A glutamate near the amino terminus of the target, a DNA transposition protein from Betaproteobacteria, accepted hydrogen bonds from neighbouring serines of the starting nanobody. All structures and binding effects described here were predicted by computation, and none was measured in a laboratory.

Target sequence: MKLEQVEYLLPEMARLIATLIGLPRTLSLIEAWGGTTFPVSKNKRRDGQIRYDALAEVVGVEAADILTRHFGGEVLAIPRCAAAMREVRDRMIRAEFDAMTREHAALFAANQLARKYQMTERNVWLVLKKADQLADSTQPALF

Starting nanobody: EVQLVESGGGLVQAGGSLRLSCVASGIISSSDSLAWYRQPPGNERDWVATIWLSSTRYADSVKGRFTVSRDNAKNTLYLQMNSLEPEDTATYYCWDIDNNIWGQGTLVTVSS

Here is the predicted structure of the unmutated complex.
Amino acid sequence: MKLEQVEYLLPEMARLIATLIGLPRTLSLIEAWGGTTFPVSKNKRRDGQIRYDALAEVVGVEAADILTRHFGGEVLAIPRCAAAMREVRDRMIRAEFDAMTREHAALFAANQLARKYQMTERNVWLVLKKADQLADSTQPALF
Amino acid sequence: EVQLVESGGGLVQAGGSLRLSCVASGIISSSDSLAWYRQPPGNERDWVATIWLSSTRYADSVKGRFTVSRDNAKNTLYLQMNSLEPEDTATYYCWDIDNNIWGQGTLVTVSS
Repeated sequence: MKLEQVEYLLPEMARLIATLIGLPRTLSLIEAWGGTTFPVSKNKRRDGQIRYDALAEVVGVEAADILTRHFGGEVLAIPRCAAAMREVRDRMIRAEFDAMTREHAALFAANQLARKYQMTERNVWLVLKKADQLADSTQPALF
Repeated sequence: EVQLVESGGGLVQAGGSLRLSCVASGIISSSDSLAWYRQPPGNERDWVATIWLSSTRYADSVKGRFTVSRDNAKNTLYLQMNSLEPEDTATYYCWDIDNNIWGQGTLVTVSS
């Protein structure tokens, strides 16, 4: 499955942010501040430093730097779309797991995905198990 | 264990072109957000371009001159650099943003 097929599930601003800092960090931002606005300062002096530090706490220093360079001087409208972002993340996890387990052990794949998506291994397994349960419960039209 | 290896850097005259390659060895997702950064001599790393799925974004200083692309079959990220200027002189790094893995860098020197 091509991941371009899931890109349309996201609002344009969420897609832009994910292009700049990656989906896992974008999800962290949306979960923390979705539905709010965030003034992005051009510099880190005084109030700009406080806001930069808050941003870096959520997305990390490198991602905060990227967002500051791209959006500096603007007010960032953070989309309220955490459920959509989690659905996209979960579809990516399933596709990446299937690809990785062709050449690697399932435990290794789950560990790598947990680190990439900033989740516990247990939550990765829950995402994978939920897909299996949905597939097992899918039945033709009965009655 | 993913490693990223950049190549294609070198000396080029202003107005020239280069194409940089970043080859991944090991498992890399086709859904990863992948970026080019550059570090001018004596300065910090600056963002250049990012590709995620079919979306691309560019720093203002390179728009219209640089093009990022990827070949998932070859696990390779490309940066086509046209109309090079002396200010483009830097070590260029590729970065797998999602896995937080950096390449070793390739030096580009643009002479006037």

Residues are numbered sequentially along each chain, not by an antibody scheme. The glutamate, target Glu7, faced CDR2 of the binder on a largely helical site. CDR1 lay near target Glu96 and Lys116, and CDR3 reached target Ile21 and Arg25. Each step modified the reference, the best design up to that point. Substituted residues always belong to the binder, and their contact partners to the target.

The first step changed isoleucine 27 to leucine in CDR1, and isoleucine 97 to valine and asparagine 100 to histidine in CDR3. Ile27 had packed against Met100 and His104, Ile97 had met Ile21 and hydrogen-bonded through its backbone to Arg25, and Asn100 had grazed Arg25 and Glu62. Judged against the reference, the set conferred improved predicted binding and was carried forward. Leu27 lay against His104 and Phe108, Val97 kept only Ile21, and binder His100 packed and hydrogen-bonded with Arg25. The added aromatic and polar contacts may have helped, but no substitution could be credited individually.

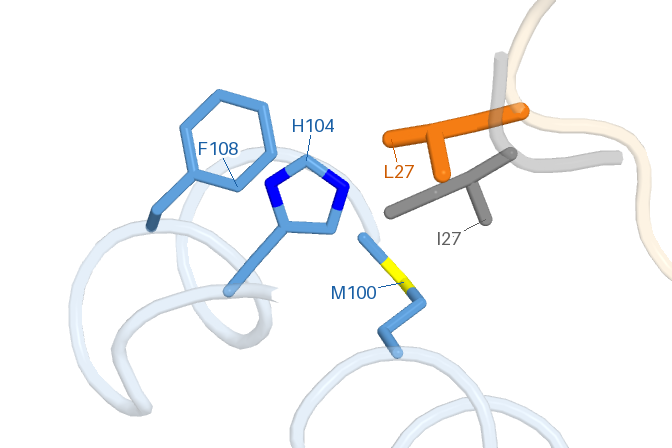
Isoleucine 27 to leucine beside target Met100, His104 and Phe108, with the old side chain gray, the new one orange and target residues blue. Only one of the repeated predictions is pictured each time, with dashes for its possible hydrogen bonds; the discussion ignores those that don't recur across predictions.

The second step changed leucine 53 to valine, serine 54 to asparagine and serine 55 to valine in CDR2. The leucine had packed on Glu7, and both serines had hydrogen-bonded to it. The variant was expected to bind far less tightly than the reference. Val53 shifted to Leu3 and Glu4, Asn54 bonded to Glu4, and Val55 only brushed Glu7. Losing the hold on Glu7 was a likely cause.

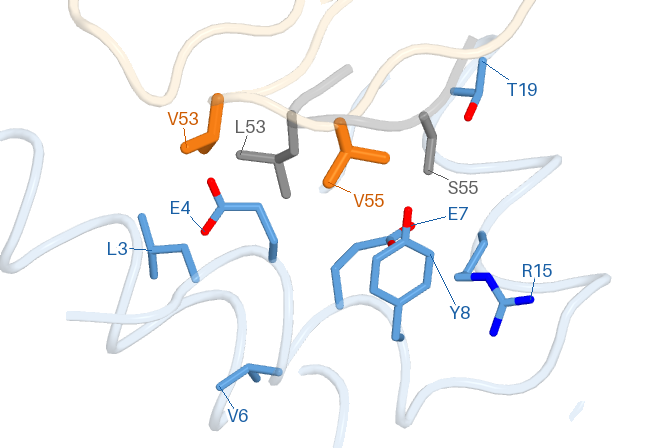
Serine 55 to valine and leucine 53 to valine near target Leu3, Glu4 and Glu7.

Next came tryptophan 52 to methionine. This CDR2 tryptophan had rested against Glu7, Leu10, Arg15, Ala18, Thr19, Leu23 and Val88. When methionine was introduced, the modelled complex was much weaker. Met52 reached only Ala18, and binder Ser33 lost its hydrogen bond to the Thr19 backbone. A thin, flexible chain apparently could not cover the largely nonpolar surface beneath the indole ring, and new framework salt bridges to target Arg69 did not compensate.

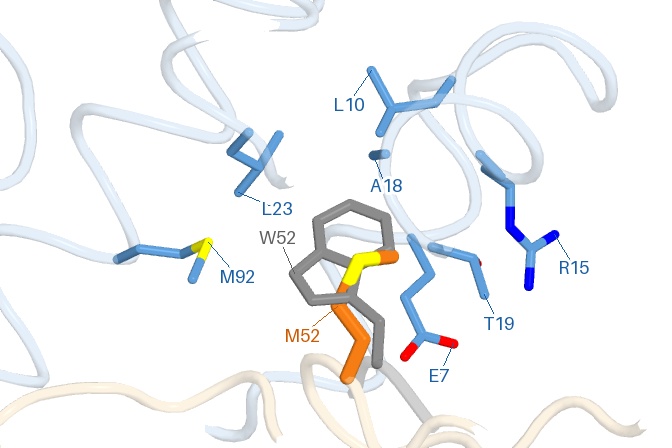
Tryptophan 52 to methionine among target Leu10, Ala18, Thr19 and Leu23.

The fourth step changed aspartate 32 to glutamate, at a CDR1 position salt-bridged to Lys116. For this variant, predicted binding deteriorated. Glu32 kept the bridge, but binder Trp95 lost contact with target Glu62. The longer acid may have shifted the fit, although the local contacts did not explain the result.

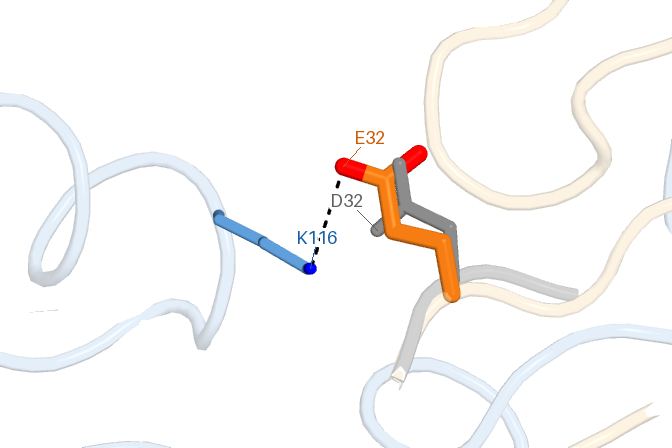
Aspartate 32 to glutamate beside target Lys116.

Serine 55 to histidine then replaced a hydroxyl that had bonded to Glu7. Judged against the reference, it conferred diminished predicted binding. His55 instead hydrogen-bonded to Arg15 and packed on Arg15 and Thr19. Despite these contacts, the ring may have been too bulky for this part of the loop.

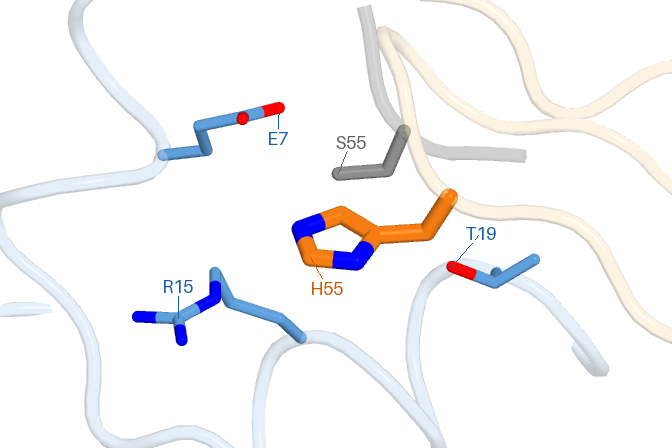
Serine 55 to histidine near target Glu7, Arg15 and Thr19.

The sixth step changed tryptophan 52 to leucine, in the broad patch that included Leu10, Leu23 and Val88. The variant was expected to bind much less tightly than the reference. Leu52 touched only Ala18 and Thr19. As with methionine, hydrophobic character seemed insufficient without the reach of the indole.

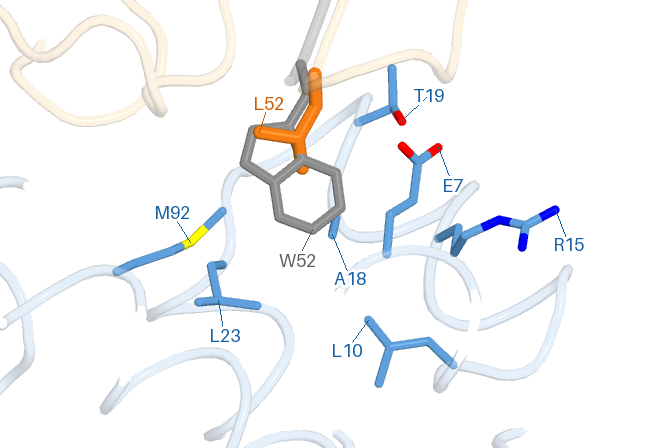
Tryptophan 52 to leucine among target Leu10, Ala18, Thr19 and Leu23.

Serine 29 to threonine altered a CDR1 residue that had packed and hydrogen-bonded with Glu96. With the substitution introduced, the modelled complex was weaker. Thr29 lay instead against Met100, Gln112 and Lys116, while binder Ser31 lost Met92 and Glu96, and binder Leu27 lost Phe108. The added methyl group probably rearranged the loop, and new contacts from binder Ile28 and Ser30 did not offset the losses.

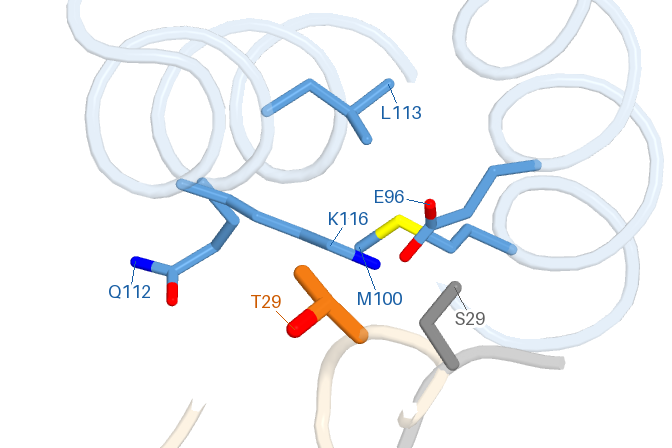
Serine 29 to threonine near target Glu96, Met100, Gln112 and Lys116, with the old binder laid onto the new pose.

The eighth step changed serine 54 to proline. The serine had bonded to Glu7 through both its backbone and its side chain. Predicted binding deteriorated sharply for this variant. Pro54 merely packed on Glu4, and binder Trp52 lost Thr19. Proline has neither a hydroxyl nor a backbone amide hydrogen to offer a carboxylate, which likely accounted for the decline.

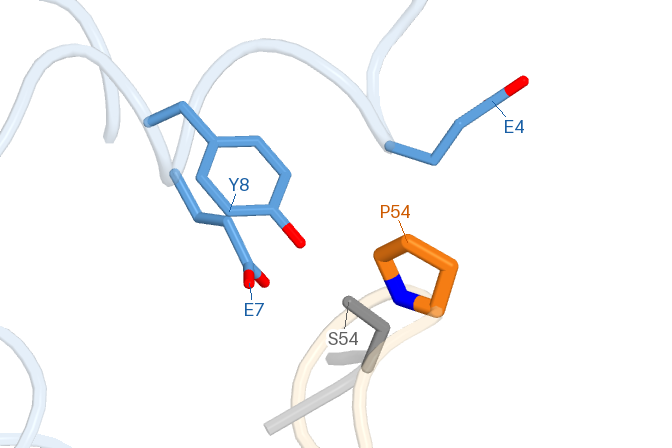
Serine 54 to proline near target Glu4, Glu7 and Tyr8.

The ninth step combined serine 30 to aspartate and aspartate 32 to serine in CDR1 with arginine 57 to glycine in CDR2. Ser30 had no stable partner, Asp32 had paired with Lys116, and Arg57 had packed on Leu16. Against the reference, the set conferred greatly diminished predicted binding. None of the new residues held a lasting contact. Loss of the salt bridge and of the cover over Leu16 may both have contributed.

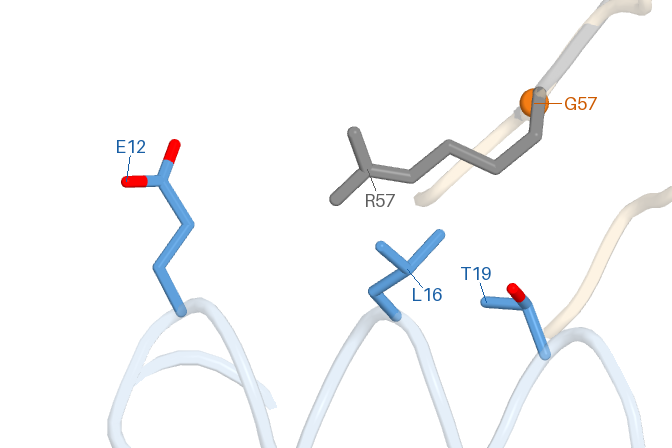
Arginine 57 to glycine near target Glu12, Leu16 and Thr19.

Serine 29 to alanine, serine 33 to asparagine and serine 55 to asparagine followed together. These serines had hydrogen-bonded to Glu96, the Thr19 backbone and Glu7, respectively. The variant was expected to bind less tightly than the reference. Ala29 made no lasting contact, Asn33 bonded to the Ala18 backbone, and Asn55 bonded to Glu7 and Tyr8. Binder Ser31 and Asp32 also lost their partners, suggesting that a loosened CDR1 outweighed the new bonds.

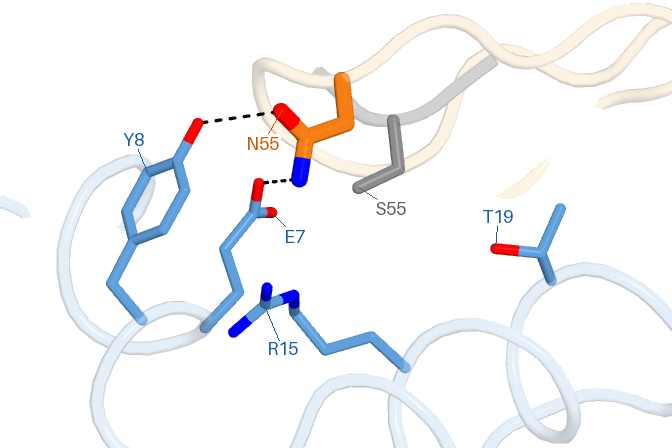
Serine 55 to asparagine near target Glu7, Tyr8, Arg15 and Thr19.

The eleventh step changed serine 31 to glycine, tryptophan 52 to tyrosine and leucine 53 to valine. Ser31 had engaged Met92 and Glu96, Trp52 had covered the patch around Ala18, and Leu53 had packed on Glu7. With these introduced, the modelled complex was far weaker. The binder shifted position, leaving Gly31 with glancing contacts, Tyr52 with only Thr19, and Val53 with no stable partner. The smaller ring probably contributed, though its effect was not isolated.

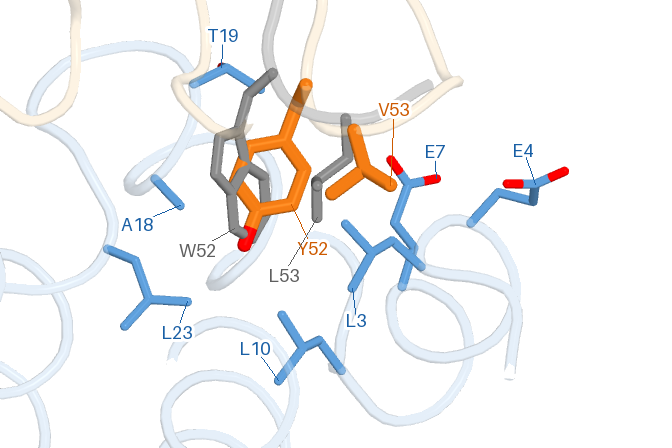
Tryptophan 52 to tyrosine and leucine 53 to valine near target Glu7, Leu10, Ala18 and Thr19.

The twelfth step combined tryptophan 52 to valine, leucine 53 to tyrosine and arginine 57 to asparagine. The original residues had covered the Ala18 patch, Glu7 and Leu16, respectively. Predicted binding deteriorated greatly. The variant could not be placed reliably on the target, so no contacts were assigned. The result was consistent with the earlier replacements of Trp52, without singling out that position.

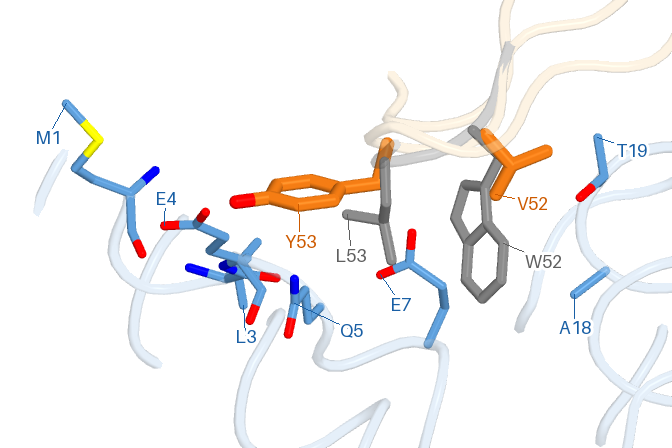
Tryptophan 52 to valine and leucine 53 to tyrosine near target Glu7, Ala18 and Thr19, with the variant laid onto the earlier design's pose.

Next were serine 29 to tyrosine, threonine 50 to lysine and serine 55 to arginine. The serines had bonded to Glu96 and Glu7, and Thr50 of CDR2 had packed on Thr19. Judged against the reference, the set conferred much poorer predicted binding. The binding orientation was again uncertain. Large side chains at closely fitted positions may have crowded the interface.

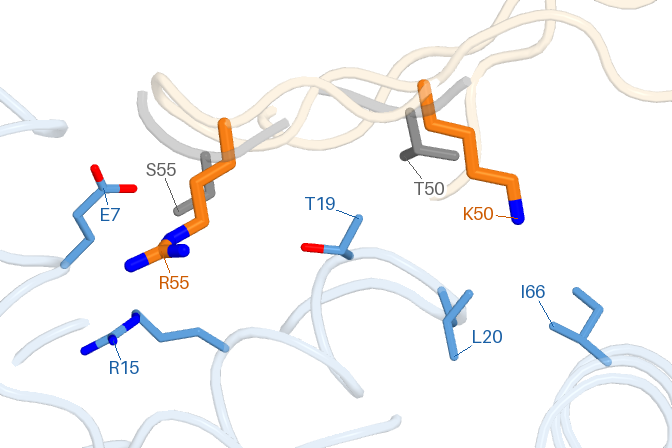
Serine 55 to arginine and threonine 50 to lysine near target Glu7, Arg15, Thr19 and Leu20.

The fourteenth step changed serine 55 to threonine, adding a methyl group to a side chain that had bonded to Glu7. The variant was expected to bind more tightly than the reference, and it became the new reference. Thr55 only lightly touched Glu7, Arg15 and Thr19, so the contacts did not explain the gain. The serine's hydrogen bond was apparently dispensable, and a compact, branched residue may have steadied the loop.

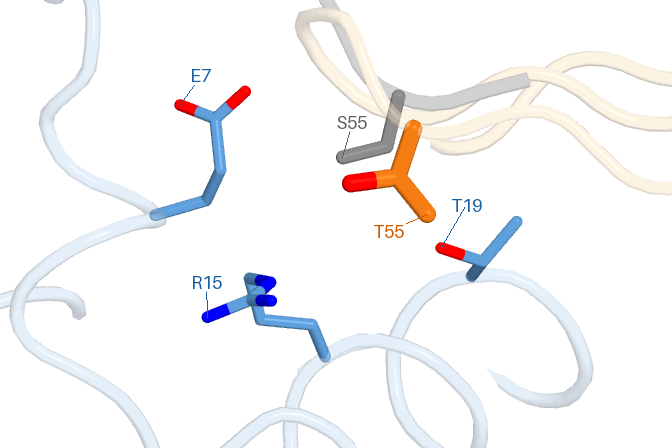
Serine 55 to threonine near target Glu7, Arg15 and Thr19.

Serine 54 to aspartate then modified the residue whose backbone and hydroxyl both bonded to Glu7. When it was introduced, the modelled complex was weaker. Asp54 kept the backbone bond but placed a negative charge beside the glutamate, probably exchanging a favorable side-chain interaction for repulsion.

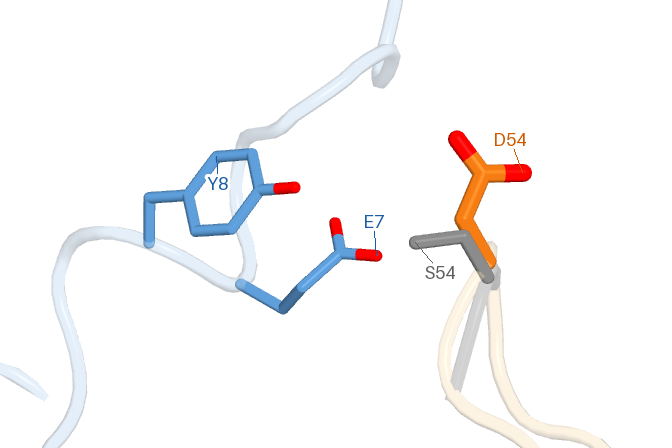
Serine 54 to aspartate beside target Glu7 and Tyr8.

The sixteenth step changed leucine 53 to asparagine, where the leucine had packed on Glu7. For this variant, predicted binding deteriorated markedly. Asn53 packed and hydrogen-bonded with Glu7, but binder Ser54 lost its own bonds to that residue. Leucine may have served to hold the loop so that its neighbour could engage the carboxylate.

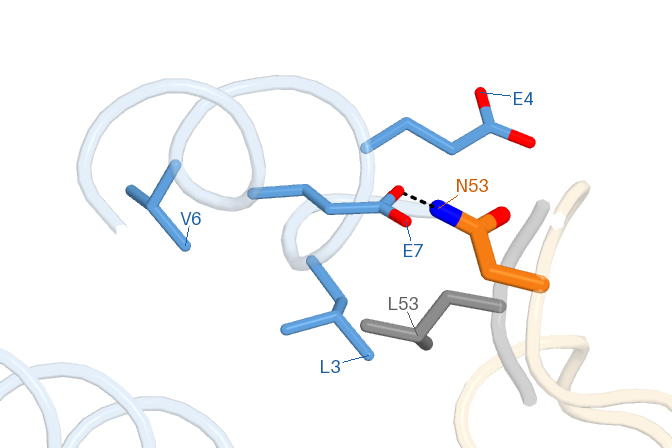
Leucine 53 to asparagine near target Leu3, Glu4 and Glu7.

Arginine 57 to valine followed, at a position that lay against Leu16 and Leu20 in the current reference. The substitution conferred improved predicted binding and was carried forward. Val57 packed on Leu16 and Thr19, while binder Trp47 gained Leu20 and binder Trp52 gained Met92. A short nonpolar side chain probably suited this leucine-rich surface better than a long charged one, and it retained packing that glycine had lacked.

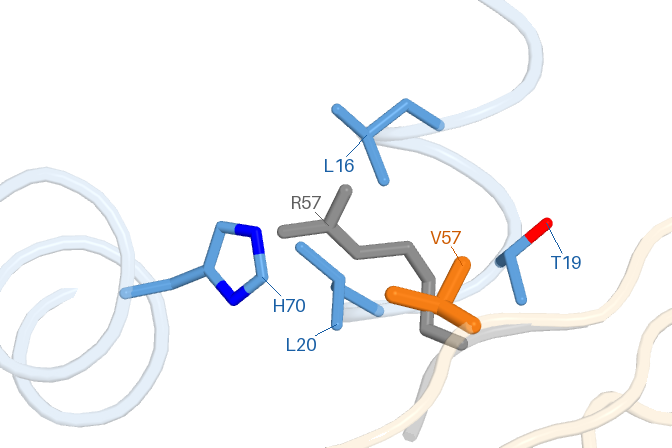
Arginine 57 to valine near target Leu16, Thr19 and Leu20.

The eighteenth step changed serine 54 to threonine, again at the residue anchored to Glu7 by backbone and hydroxyl. The variant was expected to bind about as well as the reference, which was retained. Thr54 preserved those bonds and added one to Tyr8 without evident benefit. Keeping a small hydroxyl-bearing residue seemed to be what mattered.

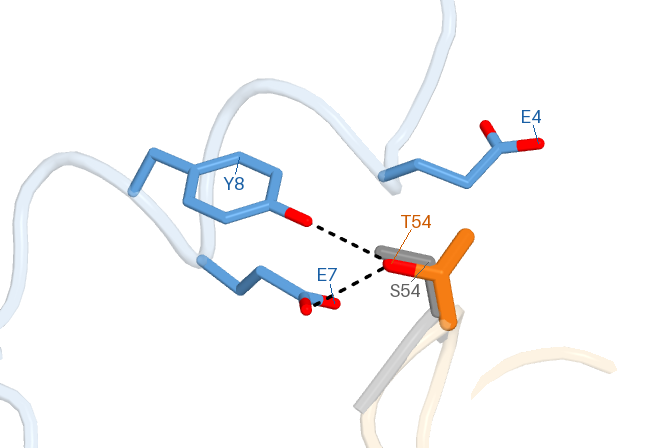
Serine 54 to threonine near target Glu4, Glu7 and Tyr8.

The best design overall was the reference from step 17. It carried isoleucine 27 to leucine, serine 55 to threonine, arginine 57 to valine, isoleucine 97 to valine and asparagine 100 to histidine. It was predicted to bind far better than the starting nanobody, with a confidently modelled interface.

Final nanobody: EVQLVESGGGLVQAGGSLRLSCVASGLISSSDSLAWYRQPPGNERDWVATIWLSTTVYADSVKGRFTVSRDNAKNTLYLQMNSLEPEDTATYYCWDVDNHIWGQGTLVTVSS

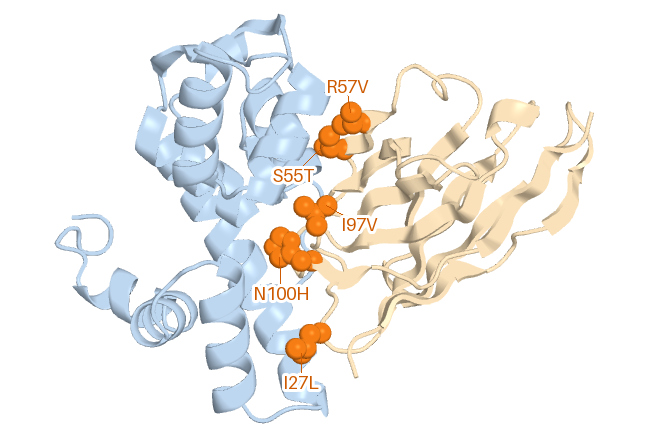
The whole final complex, with the target pale blue, the binder pale orange and the side chains that differ from the start as orange spheres.

The predictions favored a binder anchored by CDR2. They called for tryptophan at position 52 over target Leu10, Ala18, Thr19, Leu23 and Val88, and for leucine at 53 and serine or threonine at 54 against target Glu7. Threonine was preferred at 55, and a compact nonpolar valine at 57 against target Leu16. In CDR1, they favored serines at 29 and 31 beside target Glu96 and aspartate at 32 opposite target Lys116. Binder Leu27, Val97 and His100 were supported only as a group.

The predictions argued against smaller residues at binder position 52, asparagine at 53, proline or an acid at 54, bulk at 55, and even modest enlargement at 29 or 32. New hydrogen bonds offered little when they came at the cost of established contacts with target Glu7 or Glu96.